The starting design was a 121-residue nanobody against a YqcC family protein from Pseudomonadaceae. Every structure here was modelled and every binding outcome predicted from those models, with nothing measured.

Target sequence: MAQALIDLERELRALQMWTVEPPDARRLASGEPFCVDTLDFEEWLQWVFVPRMSDLIAQRGLLPGAAQLAPMGEQAFVHLGRRQQPLLLLLARIDQLSRQLT

Starting nanobody, numbered sequentially rather than by an antibody scheme: EVQLVESGGGVVQPGGSLRLSCAASGFTIRFYAMSWVRQAPGKGPEWVSAIDNIFGSTYYADSVKGRFTISRDNSKNTLYLQMNSLRPEDTALYYCAKDLPFKRRRTYDISSQGTLVTVSS

Here is the predicted structure of the unmutated complex.
């Protein structure tokens, strides 16, 4: 999982979807799963998913469930065309790895 | 085939408690965000609560915060809603559903019968 998160950051940077400034606290405190009302999916990946997964790995924690990021990415990244392919493969890899942490 | 079977509804006095269960078959609930939705007589569906599939983060409508607790047991493939401090306005037919977070949240594919909760003095 740790290597997959590194690869995810690299791919988001290559796609110019990695940002420097965090979303404001109100957007991060969404009352909806995945911050679907306040964040783009790439923002949720960078500012919510990666930090929380990194903390979980550092504390040797288990996931209460499994990820399904690849289906979310397929809808969110349609505009990238073929450029989305490496990102979708990483999300599918992360989904598979998440099942081993449960 | 995908099935969701709700249970645990009944008649309870204001201030009482109920625990709803939702037994899932044909899919694995730990792979999906799951929601509770309710429909009061003469009203449209109202989202009540959700639990995410990855981190188990819980989400609640303002009207139920502090009173309701969503949980799941992945080994039993079952979703729960603990309802405390029940009020007459909580009277509704309660459904569980797969939550599709990349869709609009007010549209759920409800194919189950639900479980009726009646709160009356």
């Amino acid at each position: 999982m740790a290597q997959a998160l590194i690869d995810l950051e690299r791919e988001l940077r290559a796609l110019q979807m990695w940002t420097v400034e965090p979303p404001d606290a109100r957007r991060l405190a969404s009352g909806e799963p995945f911050c679907v009302d306040t964040l783009d999916f790439e923002e949720w990946l960078q500012w919510v998913f990666v930090p929380r997964m990194s903390d979980l790995i550092a504390q040797r924690g288990l996931l209460p469930g499994a990820a399904q990021l690849a289906p979310m990415g397929e809808q969110a990244f349609v505009h990238l065309g073929r450029r989305q392919q490496p990102l979708l493969l990483l999300l599918a890899r992360i989904d598979q790895l998440s099942r081993q942490l449960t | 085939e995908v099935q969701l079977v709700e249970s645990g509804g009944g008649v309870v006095q204001p201030g009482g408690s109920l625990r709803l269960s939702c037994a899932a078959s044909g899919f694995t609930i730990r792979f999906y965000a799951m929601s509770w939705v309710r429909q009061a007589p003469g009203k449209g569906p109202e989202w009540v609560s959700a639990i995410d599939n990855i981190f188990g983060s819980t989400y609640y409508a303002d009207s139920v915060k502090g009173r309701f607790t969503i949980s799941r047991d992945n080994s039993k493939n079952t979703l729960y809603l603990q309802m405390n401090s029940l009020r007459p306005e909580d009277t509704a037919l309660y459904y569980c559903a797969k939550d599709l977070p990349f869709k609009r949240r007010r549209t759920y594919d409800i194919s189950s019968q639900g479980t009726l909760v009646t709160v009356s003095s």

The nanobody's CDR2 loop set I54 and F55 against a largely hydrophobic target surface that included F34, F49, M53 and L63. Binder R30 and N53 hydrogen-bonded to the target backbone around A66, while binder Y59 lay along target G31, E32 and P33. From CDR3, P101 and F102 reached the target helix carrying M72 and Q75.

## Mutant 1: F31→R

Binder F31 rested against target A66, Q68 and R99, with a backbone hydrogen bond to Q68. Arginine reduced predicted binding. The mutant could not be placed reliably, though repulsion from target R99 is a plausible cause.

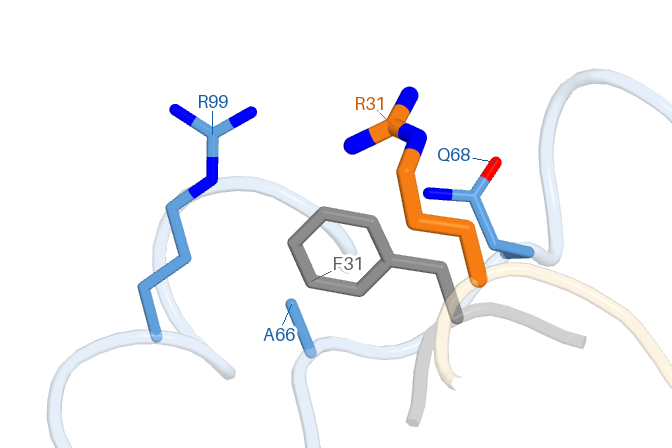
F31→R beside target A66, Q68 and R99, with the old side chain gray, the new one orange and target residues blue. Here and below, any dashes link polar atoms that lie close in one sampled model; a bond that most other predictions lack is treated as absent in the text.

## Mutant 2: D52→E and K103→R

Binder D52 touched target F34, and K103 had no stable partner. The pair came out ahead in the prediction and joined the parent sequence. E52 still met F34, R103 grazed target V36 and Q75, and binder R72 gained a hydrogen bond to the backbone of target P64. Neither mutation can be credited alone.

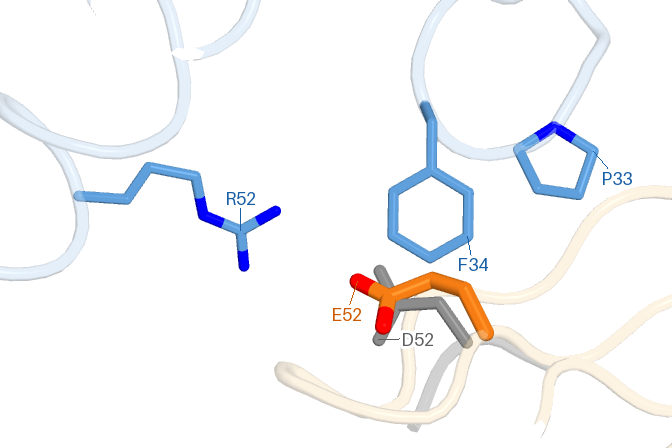
D52→E with target P33, F34 and R52.

## Mutant 3: P101→N

Binder P101 sat against target F34. With asparagine, predicted binding was essentially unchanged, and proline stayed. N101 made no lasting contact, while binder I54 picked up target L63, so the proline's contact may have been modest in value or offset elsewhere.

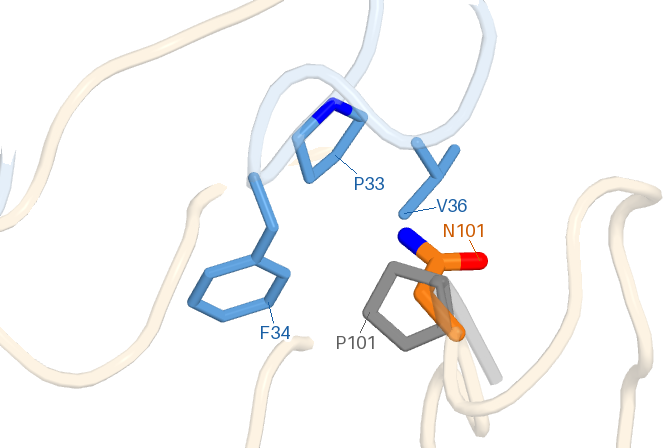
P101→N near target P33, F34 and V36.

## Mutant 4: F31→S

Serine replaced the binder ring that lay against target A66 and R99. The prediction came out about level, and the parent sequence kept F31. S31 only brushed target A66 and Q68, and a backbone hydrogen bond from binder N53 moved from target A66 to G65. The ring appeared dispensable, suggesting that arginine's trouble had been its charge or length.

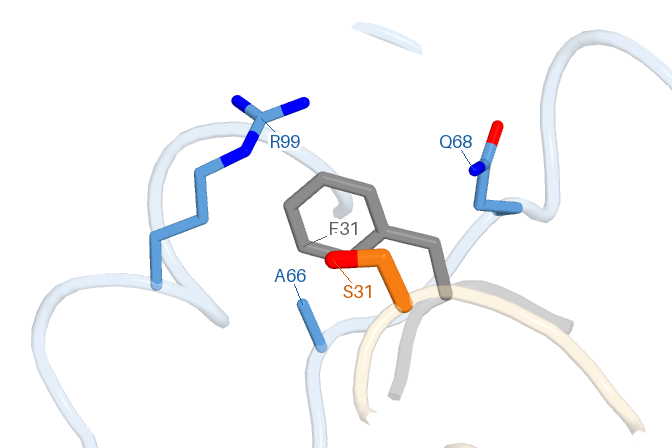
F31→S beside target A66, Q68 and R99.

## Mutant 5: Y32→L and Y59→N

Binder Y32 skimmed target Q68, while Y59 covered target G31, E32 and P33. Predicted binding was greatly reduced, and no dependable pose emerged. Losing the broad Y59 ring may have contributed, but the two effects were not separated.

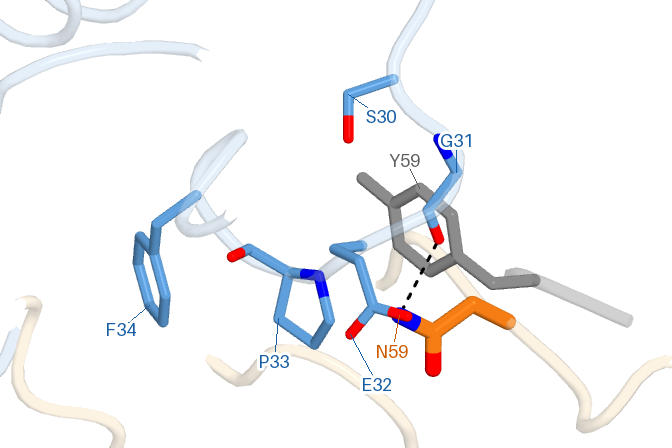
Y59→N along the target loop from S30 to F34.

## Mutant 6: A33→I and S57→D

Binder A33 scarcely reached target F34, and S57 hydrogen-bonded to target R52. Predicted binding improved, and both mutations were carried forward. I33 nestled against target P33 and F34, D57 formed a salt bridge with R52, and binder I54 gained target L63. Better hydrophobic filling, charge pairing or both could explain the gain.

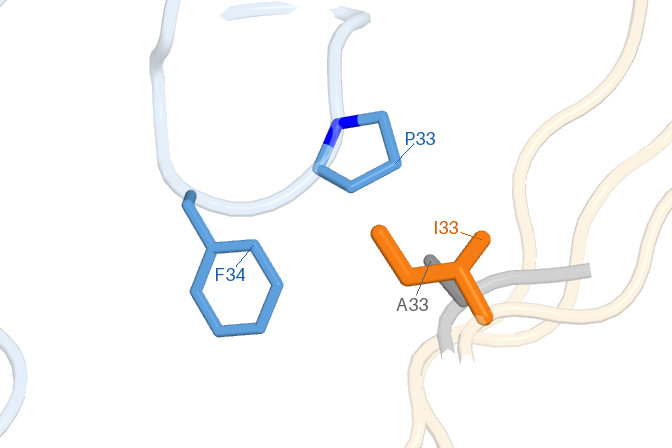
A33→I with target P33 and F34.

## Mutant 7: F55→I

Binder F55 contacted target F49, R52, M53 and L63. Isoleucine came out far behind in the prediction, with no trustworthy placement. Hydrophobicity alone was apparently insufficient: a shorter, branched side chain probably could not span the surface covered by the flat ring.

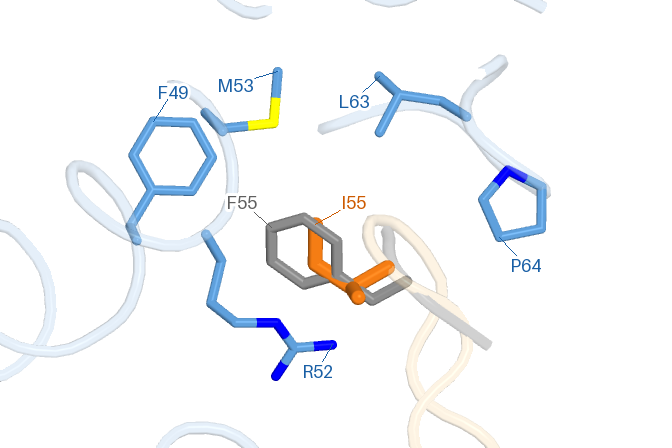
F55→I among target F49, R52, M53 and L63.

## Mutant 8: N53→W and I54→N

Binder N53 hydrogen-bonded to the backbone of target A66, while I54 lay among target F34, F49, L63 and A67. Changing both sharply reduced predicted binding and left the pose uncertain. Tryptophan may have crowded the target loop, and asparagine may have brought a polar group into a greasy site.

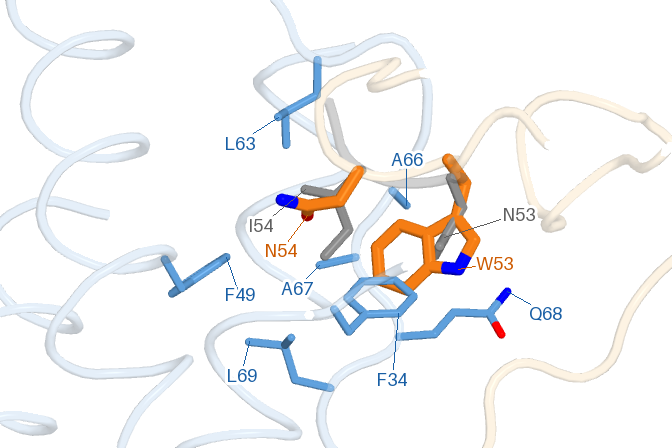
N53→W and I54→N with target F34, F49, L63 and A66 through L69.

## Mutant 9: N53→Q and R105→P

Binder N53 held the backbone of target A66, whereas R105 had no consistent contact. This mutant fell behind in the prediction. Q53 touched target F34 and kept the bond between backbones, but lost the side-chain hydrogen bond to A66. That loss could be responsible, as could a change in CDR3 shape from P105, which also found no partner.

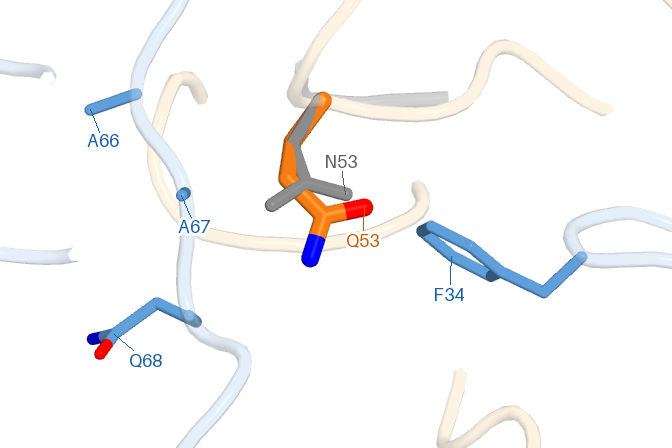
N53→Q near target F34, A66, A67 and Q68.

## Mutant 10: Y59→N

Binder Y59, lying across target G31, E32 and P33, was now changed alone. Predicted binding was reduced. N59 still touched G31 and P33 and added a hydrogen bond to the G31 backbone, but lost E32. The ring's coverage seemed worth more than the new bond. Since mutant 5 had fared much worse, Y32→L may have added harm there, although the parent sequences differed.

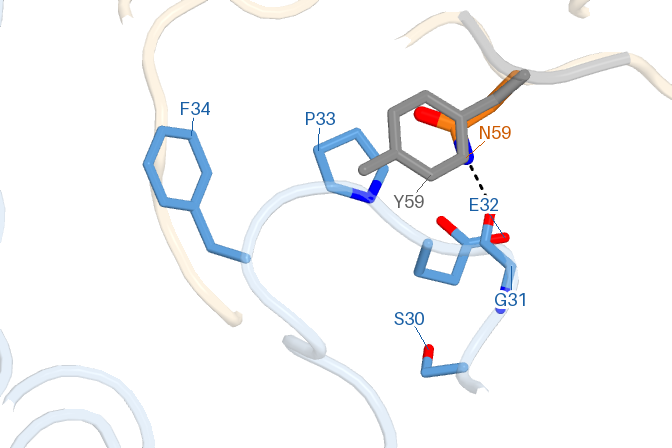
Y59→N beside target G31, E32 and P33.

## Mutant 11: I33→W and R105→Y

Binder I33 leaned on target P33 and F34, while R105 lacked a steady partner. The prediction put this pair far behind, without a convincing pose. Tryptophan was plausibly too large for position 33, though a cost from R105→Y could not be excluded.

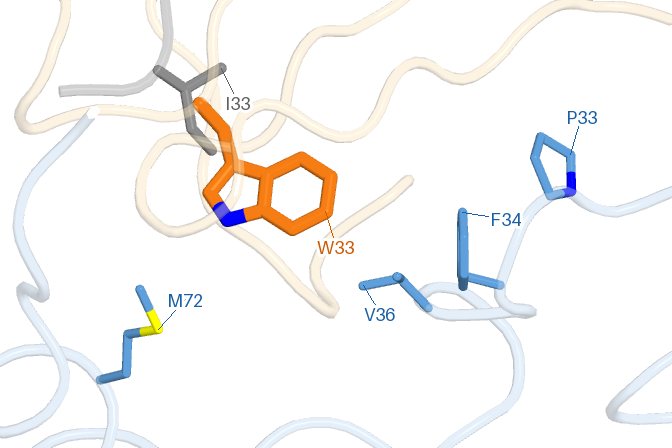
I33→W with target P33, F34, V36 and M72.

## Mutant 12: P101→I

In the parent sequence, P101 touched target F34 and M72. Isoleucine improved predicted binding and was retained. It kept both contacts, added target V36 and made a backbone hydrogen bond to target Q75. Binder R103 also gained a backbone hydrogen bond to Q75, and R104 bonded to the backbone of target L39 and formed a salt bridge with target D40. Because asparagine had brought no gain, the larger hydrophobic side chain probably mattered more than simply removing proline.

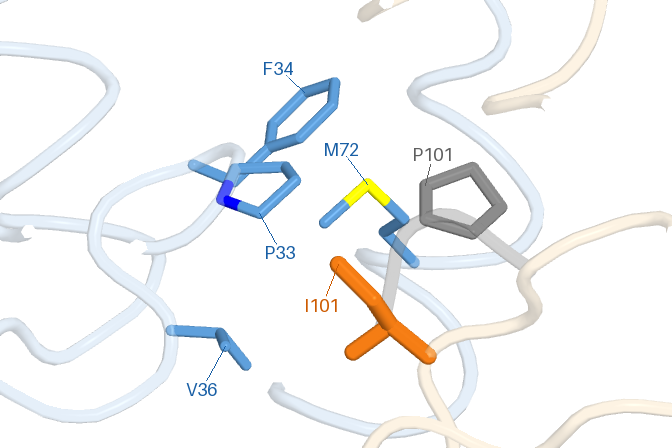
P101→I near target P33, F34, V36 and M72, with the old binder laid onto the new pose.

## Mutant 13: Y32→D and F55→E

Binder Y32 lightly touched target Q68, and F55 occupied the patch of target F49, R52, M53 and L63. Predicted binding dropped steeply, and the complex could not be modelled with confidence. Placing a charge among hydrophobic residues was a likely cost, even with R52 nearby, while the share of Y32→D remained unknown.

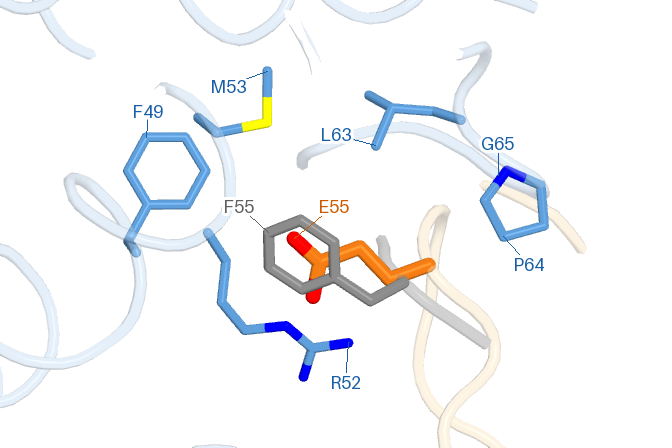
F55→E among target F49, R52, M53 and L63, with the mutant laid onto the earlier design's pose.

## Mutant 14: F55→L and R106→Y

Binder F55 filled that same patch, while R106 formed a salt bridge with target E32 and touched target P33 and V36. The mutant came out far behind in the prediction. L55 retained only target R52, Y106 merely grazed E32, and binder I33, I54 and I101 all shed contacts, though I54 gained target L69. Both lost packing and the lost salt bridge could have mattered.

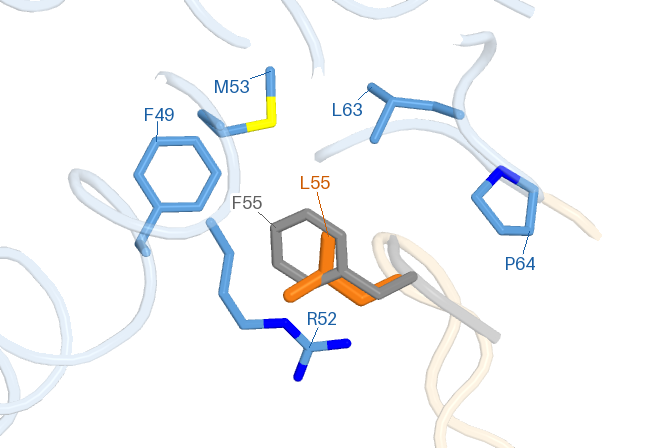
F55→L with target F49, R52, M53 and L63.

## Mutant 15: R30→Q and F55→L

The same replacement of the F55 ring was paired with a mutation at binder R30, whose backbone bonded to that of target A66. Predicted binding was again greatly reduced. Q30 preserved that bond, while L55 again lost target F49, M53 and L63. The repeated pattern pointed toward leucine, although it was never tested alone.

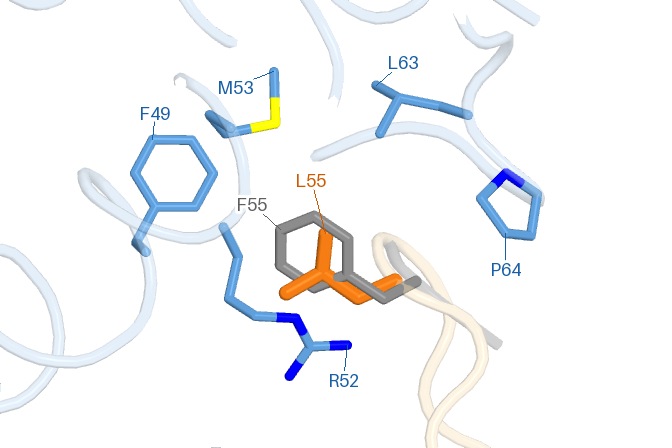
F55→L beside target F49, R52, M53, L63 and P64.

## Mutant 16: I33→F

Binder I33 fitted against target P33 and F34. Phenylalanine caused a large reduction in predicted binding. It touched both residues, and binder F102 gained target M72, but binder I54 lost target F34 and L63, and I101 lost target V36. The larger ring probably pushed neighbouring contacts apart, consistent with the tryptophan result.

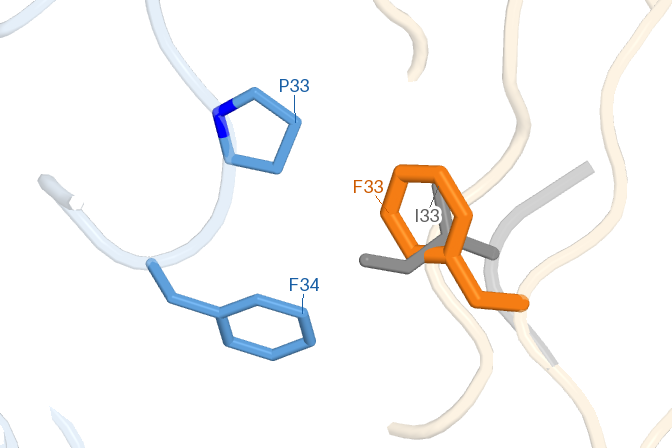
I33→F against target P33 and F34.

## Mutant 17: Y32→H and F102→L

Binder Y32 brushed target Q68, and F102 rested on target Q75. The pair came out behind in the prediction. Both new residues kept those contacts, but binder I101 lost its hold on target M72 and Q75, and R104 lost a hydrogen bond to the backbone of target V36. CDR3 may have shifted, though the contacts did not reveal which mutation was responsible.

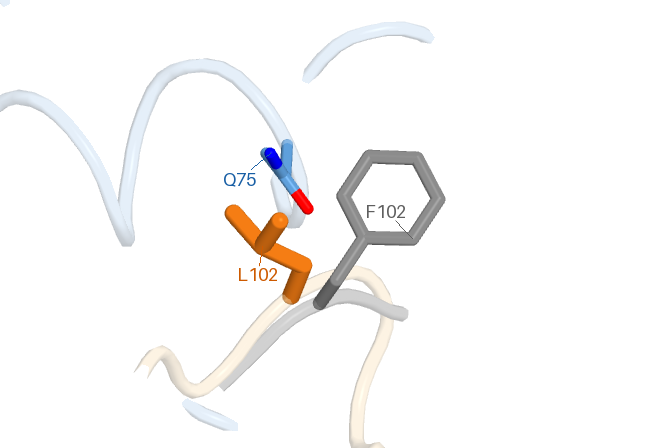
F102→L next to target Q75.

## The final design and what the target wants

The best design was mutant 12, which carried A33→I, D52→E, S57→D, P101→I and K103→R. Its predicted binding was greatly improved over the start, and its interface was modelled with confidence.

Final sequence: EVQLVESGGGVVQPGGSLRLSCAASGFTIRFYIMSWVRQAPGKGPEWVSAIENIFGDTYYADSVKGRFTISRDNSKNTLYLQMNSLRPEDTALYYCAKDLIFRRRRTYDISSQGTLVTVSS

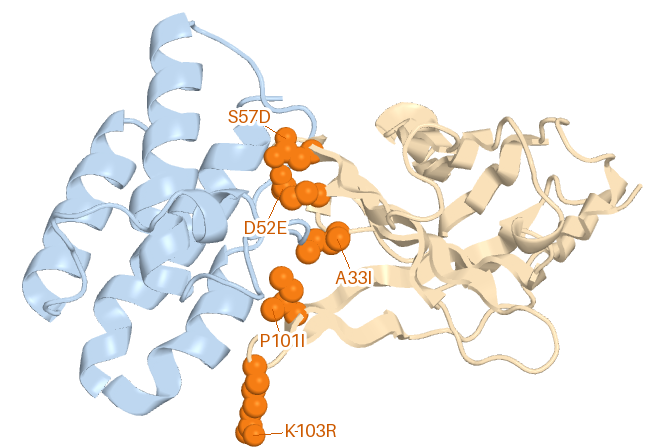
The whole final complex, with the target pale blue, the binder pale orange and side chains that differ from the start as orange spheres.

The predictions favored a hydrophobic centre, with binder F55 against target F49, M53 and L63, and isoleucines at binder positions 33, 54 and 101 surrounding target F34. Around it, they favored binder Y59 across the target loop at G31 to P33 and binder N53 bonded to the backbone of target A66. The best model also paired binder D57, R104 and R106 with target R52, D40 and E32 respectively, although no mutant isolated those salt bridges.

The predictions argued against aliphatic or acidic replacements for binder F55, aromatic bulk at position 33, asparagine at 59, and arginine at 31, where serine was tolerated. Mutations at binder positions 32, 53, 54 and 102 came out behind only in pairs, so the case for preserving each of those residues was less certain.